Binder edits against human baculoviral IAP repeat-containing protein 3

Target sequence: MGSSHHHHHHSSGLVPRGSHMLSCELYRMSTYSTFPAGVPVSERSLARAGFYYTGVNDKVKCFCCGLMLDNWKRGDSPTEKHKKLYPSCRFVQSLNSV

Starting 88-residue minibinder: PSVIEEFKRAFKEVEREMRRLGEEQLSGEEMAQARRAFEKMREKGAETLPEIGDIVQEAYERGEISRKVYLFFLKVIKKAFENRAAAQ

Structure prediction before any mutation:
């Protein structure tokens, strides 16, 4: 049916809307269905840190601030790397108990 | 509609997509893995939506599902979100 904005309210469910779908952690995790094997960080941890998959190599992007990261290495914490590189991101700030 | 009712509807869509896409993409053994993991989701995921992601990730990390089945679940979840968005 016609209007996608009017009856698509956010964002706590499995059926998020438009650009607000990316604010849902489960939806972000679901973007990793083509993520390459052998990357030493989990798709869950990337999604939890605010990242969705770009579809290219291991490159991910924050839904809130647009930070793009790749070349993940063993021992990386996506959340801590996000906080370190772009501490002013509103999503990062929501993760802190400030 | 309550959070529980929205979860139940989304969960039905995930099950439907799992069955439909799995017939095309999974072997019988892979489908059995997927069904077992889905039943765990049904048992636990009815309480909160974030736990679905944890269940899928843990099943993969424990070796209960292969990487192919794991990525299949991610695809099915994405499709379920997109189908419901399109239907509204």

The site has a largely hydrophobic helical stretch around target L26, Y27 and M29, a loop from S33 to A37, and charged E43, R44 and R48. The binder faces it with helices 3 and 4. All structures and binding outcomes here are computed, and nothing is measured.

The first variant is L74F/F81L/A85S, in helix 4. L74 rests on target M29, S30, Y32 and S33, F81 on target C24, L26 and Y27, and A85 has no regular partner. The edits make for a much worse predicted binder, with no reliable pose. The blame cannot be assigned to any one edit.

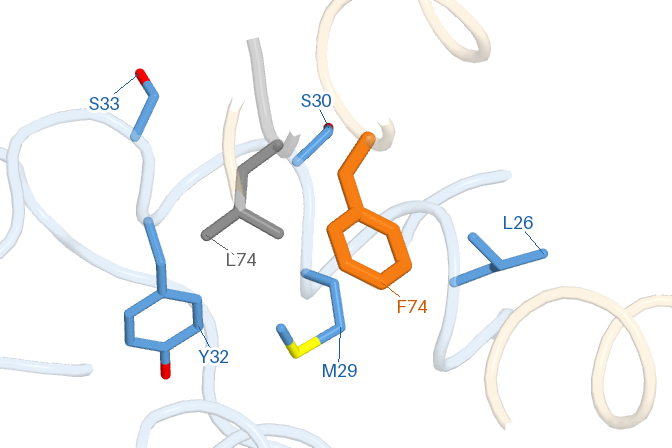
L74F beside target L26, M29, S30, Y32 and S33, with the old side chain gray, the new one orange and the target blue. Throughout, dashed lines are the polar contacts of just the one model drawn; a bond that most other predictions lack is treated as absent in the text.

A10N changes a helix 1 alanine with no steady target contact. It behaves in the model like the starting design. Asparagine finds no partner either, which probably explains the indifference.

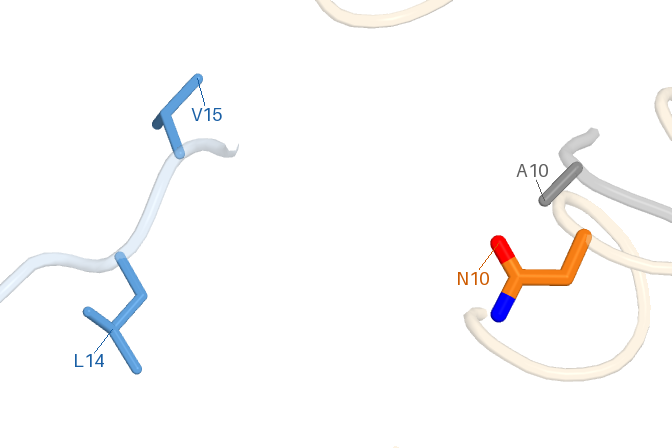
A10N with target L14 and V15.

F81L alone replaces the ring lying on target C24, L26 and Y27. The computed result is tighter binding, and this becomes the current lead. Leucine keeps L26 and Y27 while giving up C24, so a compact, branched side chain seems to fit better. The first variant's loss therefore probably involves L74F or A85S.

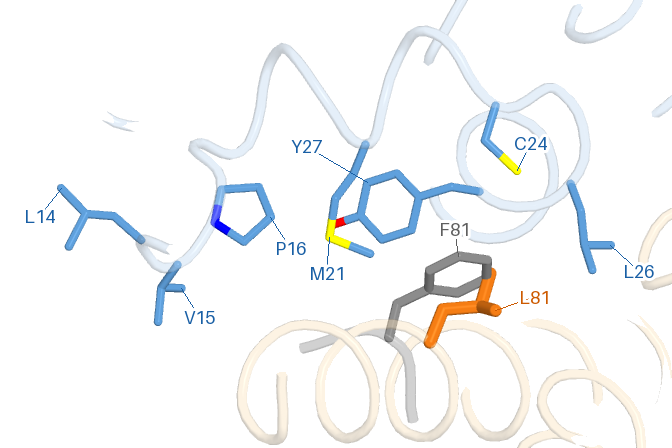
F81L with target M21, C24, L26 and Y27.

Q57Y edits a helix 3 glutamine that leans on target R44. It makes for a better predicted binder and is carried forward. Tyrosine covers target S42 as well as R44, and binder E58 gains a salt bridge to R44. A flat ring suits arginine and may steady it for that pairing.

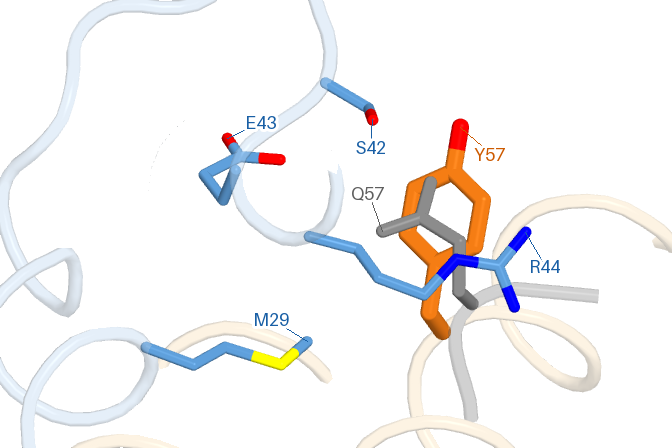
Q57Y with target M29, S42, E43 and R44.

Y70N replaces a helix 4 tyrosine that packs against target E43 and hydrogen bonds to it. In the model it behaves as a badly compromised binder. Asparagine makes no lasting contact and is probably too short, though this does not separate the value of the ring from that of its hydroxyl.

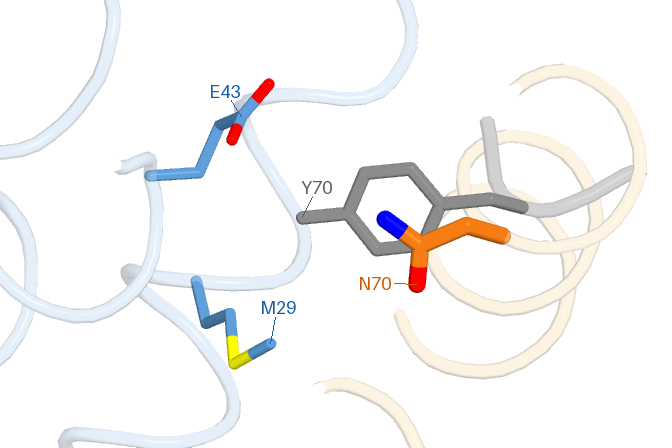
Y70N with target M29 and E43.

E23K reverses a helix 1 charge away from the interface. Computed binding is essentially unaltered, and lysine also stays clear. Elsewhere, binder P50 and Y57 gain target L26 and M29, while Y57 leaves target S42 and the salt bridges from binder D54 to target R48 and binder E58 to target R44 lapse. Those contacts appear able to trade off at little cost.

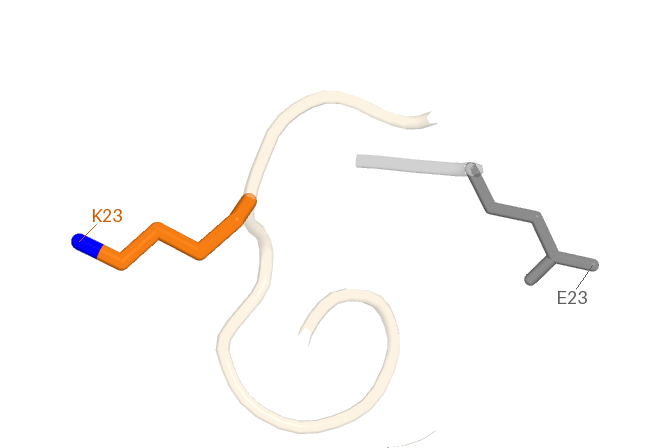
E23K, with the old binder laid onto the new pose and no target residue near enough to draw.

In P50N/L71Q/K79E, only L71 starts with a steady partner, target S33. The set makes for a worse predicted binder. N50 reaches target E25, Q71 keeps S33 and hydrogen bonds to the target backbone at S33 and F35, and E79 has no partner. These added contacts do not explain the loss.

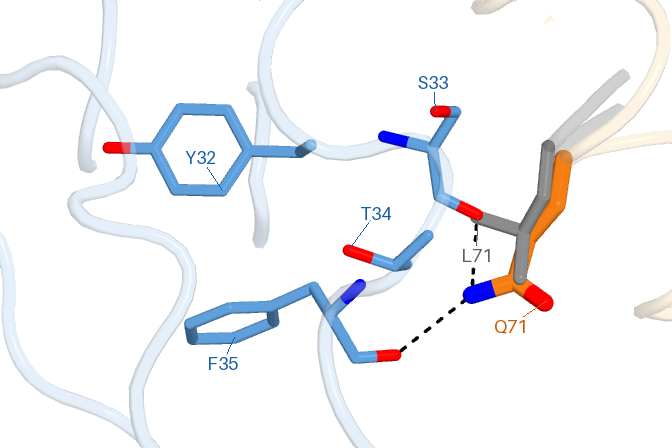
L71Q with target Y32, S33, T34 and F35.

L71F puts a ring in place of that leucine on target S33. The variant behaves as a much poorer binder in the model. Phenylalanine touches target S33, F35 and E43, but the pose shifts, and helix 3 loses its hold on target S42 and the D54 to R48 and E58 to R44 bridges. The ring probably needs more room than the loop allows.

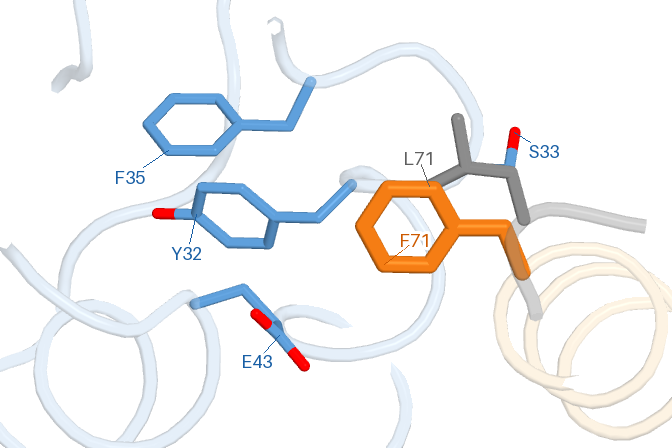
L71F with target Y32, S33, F35 and E43.

E15Q/L71Q/K75R changes E15, which has no target partner, L71 on target S33, and K75, which grazes S33. Computed binding is about the same. Q71 hydrogen bonds to the target backbone at Y32, S33 and F35, while Q15 and R75 add nothing. Helix 3 gains target L26 and M29 but loses S42 and R48, and binder Y70 loses its hydrogen bond to target E43. Gains and losses may cancel.

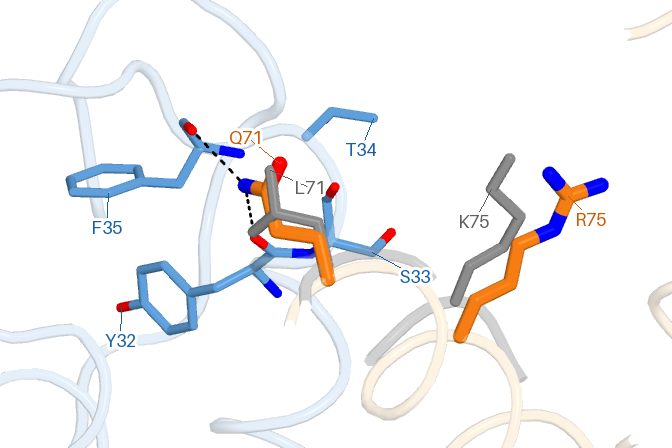
L71Q and K75R with target Y32, S33, T34 and F35.

I52F enlarges a helix 3 residue that touches target L26 at the start but has no steady contact in the current lead. It makes for an unchanged predicted binder. Other contacts reshuffle, but the ring finds no partner, which likely explains why it adds nothing.

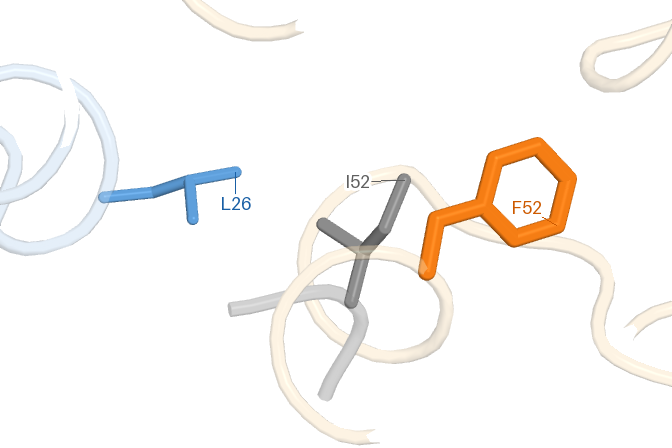
I52F with target L26.

G53Y/Y57N/K78R alters G53, which grazes target L26 and M29, Y57 on target S42 and R44, and K78 on target Y27, S30 and T31. It behaves as a severely compromised binder in the model. Y53 reaches L26, M29 and R44, but N57 hardly meets R44 and R78 keeps only S30. The D54 to R48 and E58 to R44 bridges and Y70's hydrogen bond also go. Losing the helpful Y57 plausibly contributes, though no edit is isolated.

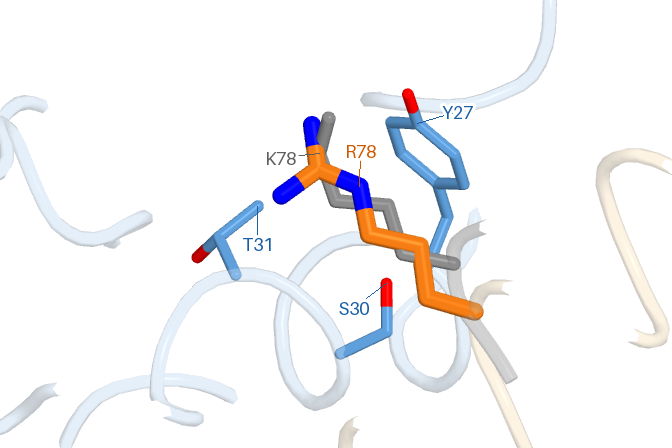
K78R with target Y27, S30 and T31.

R67Q replaces a helix 4 arginine that hydrogen bonds to the backbone of target F35 and P36, rests on A37 and forms a salt bridge with E43. Computed binding is far weaker, and no dependable pose emerges. Glutamine, shorter and neutral, probably cannot span both the loop and the acid.

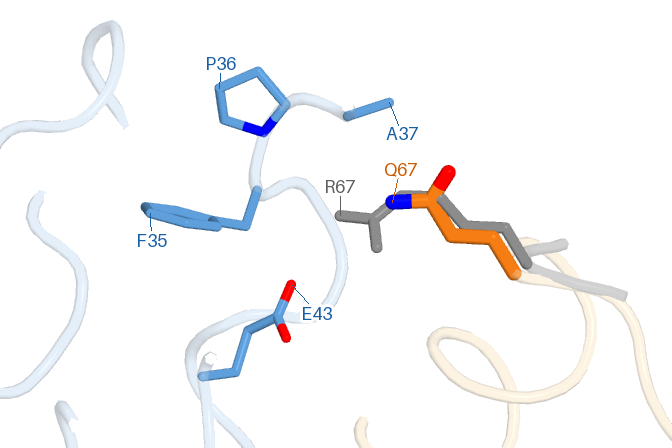
R67Q, laid onto the earlier design's pose, with target F35, P36, A37 and E43.

L81M swaps the leucine on target L26 and Y27 for an unbranched chain. It makes for a worse predicted binder. Methionine touches the same residues, so the reason may be its greater flexibility or a less snug shape.

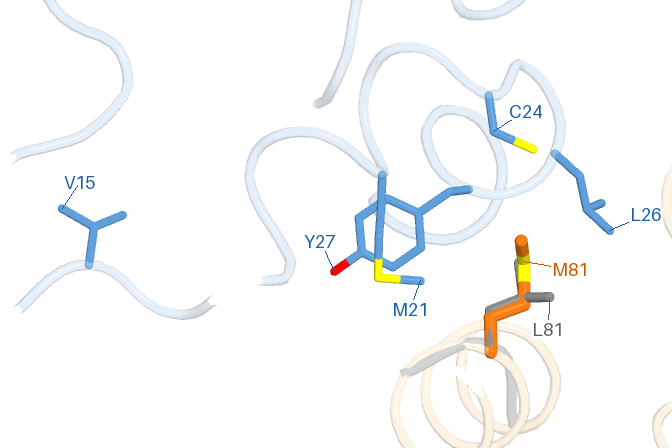
L81M with target M21, C24, L26 and Y27.

A85K edits an alanine that now touches target M21. The variant is modelled as equivalent to the current lead. Lysine retains M21, and this spot near the end of helix 4 seems open enough to take its charge.

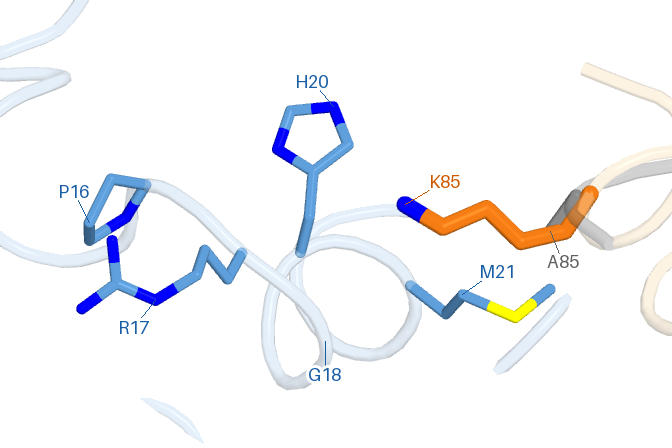
A85K with target R17, H20 and M21.

L74Y replaces the leucine seated on target M29, Y32 and S33. The computed outcome is much weaker binding, without a trustworthy pose. The first variant also put a ring here, so both results suggest a space too tight for aromatics.

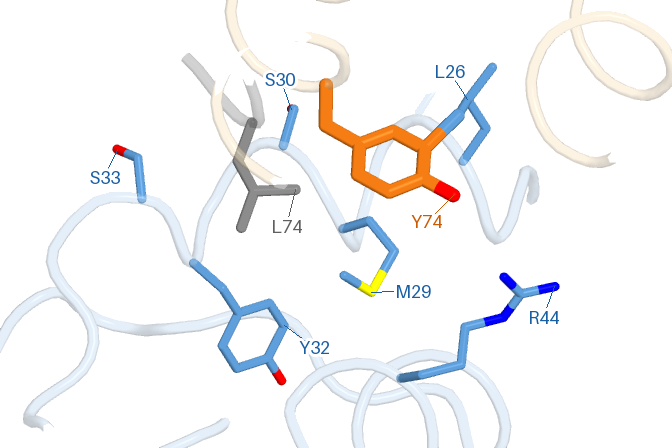
L74Y with target M29, S30, Y32 and S33.

I52R/E58R/L81G changes I52, currently without a steady partner, E58, paired with target R44, and L81, on target L26 and Y27. It makes for a far worse predicted binder whose placement is uncertain. Arginine at 58 could repel R44, and glycine removes packing and tends to loosen helices, but their shares are unknown.

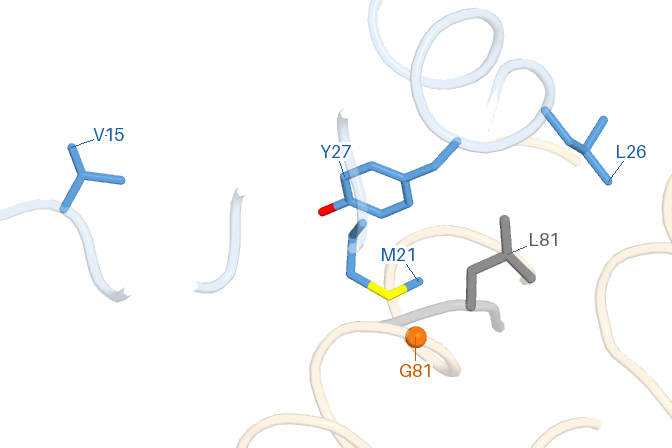
L81G with target V15, M21, L26 and Y27.

E6R reverses a helix 1 charge with no regular target contact. It behaves as a compromised binder in the model. Arginine has no steady partner either, so the contacts offer no explanation.

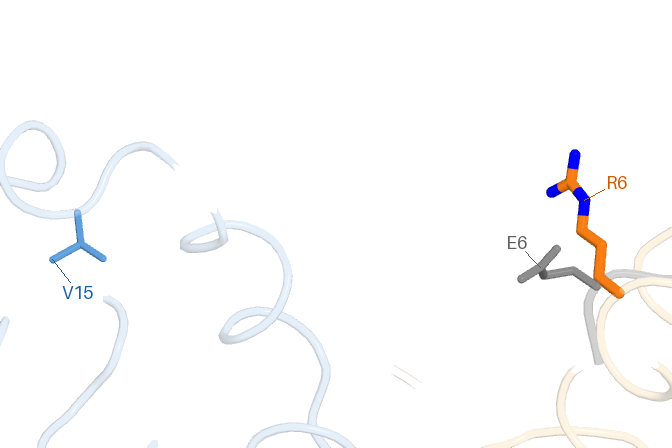
E6R with target V15.

P50N/Y70F/L71Q edits P50, which lacks a steady partner, Y70, which packs on and hydrogen bonds to target E43, and L71, on target S33. Computed binding is tighter, and the edits are kept. N50 meets target E25, F70 packs on target M29 and E43, and Q71 hydrogen bonds to the target backbone at S33 and F35. Binder Y57 gains M29, while binder R67 loses its bond to target P36. The hydroxyl at 70 looks dispensable here. P50N/L71Q fared worse alongside K79E, so Y70F may help, K79E may hurt, or both.

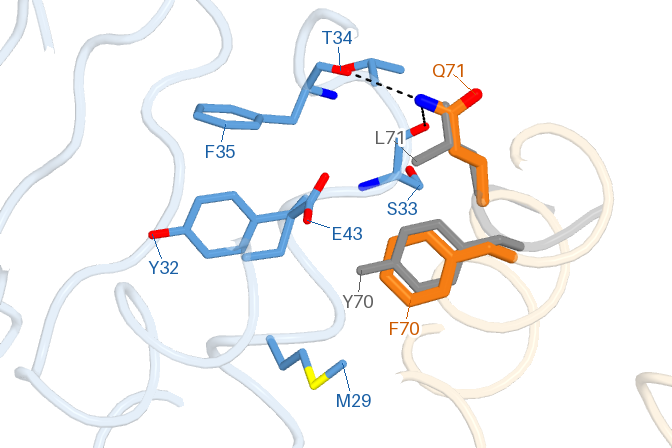
L71Q and Y70F with target M29, S33, F35 and E43.

This design is the best overall, carrying P50N/Q57Y/Y70F/L71Q/F81L. It is predicted to bind far better than the start, with a confidently modelled interface.

Final sequence: PSVIEEFKRAFKEVEREMRRLGEEQLSGEEMAQARRAFEKMREKGAETLNEIGDIVYEAYERGEISRKVFQFFLKVIKKALENRAAAQ

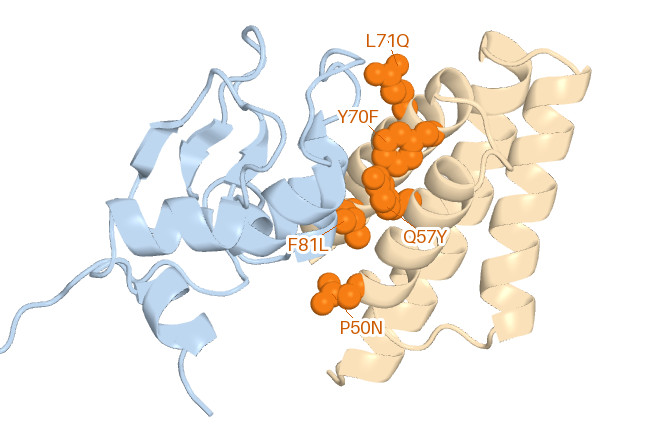
The final complex, target pale blue and binder pale orange, with side chains that differ from the start as orange spheres.

The predictions favor a closely fitted helix 4: arginine at 67 linking the target loop to E43, an aromatic ring at 70 over target M29 and E43, leucine at 74 against target M29 to S33, and leucine at 81 on target L26 and Y27. Glutamine at 71 can bond to the loop backbone, although its benefit, like that of N50, is never isolated. Binder I77 and K78 complete the packing around target S30. On helix 3, the predictions favor tyrosine at 57 against target R44, and the best design keeps acids at 54 and 58 facing the target's arginines.

They disfavor rings at 71 and 74, phenylalanine or methionine at 81, and short polar replacements at 67 and 70. Positions 10, 23, 52 and 85 tolerate the single edits tried, but E6R shows that even a residue without steady contact can lower predicted binding.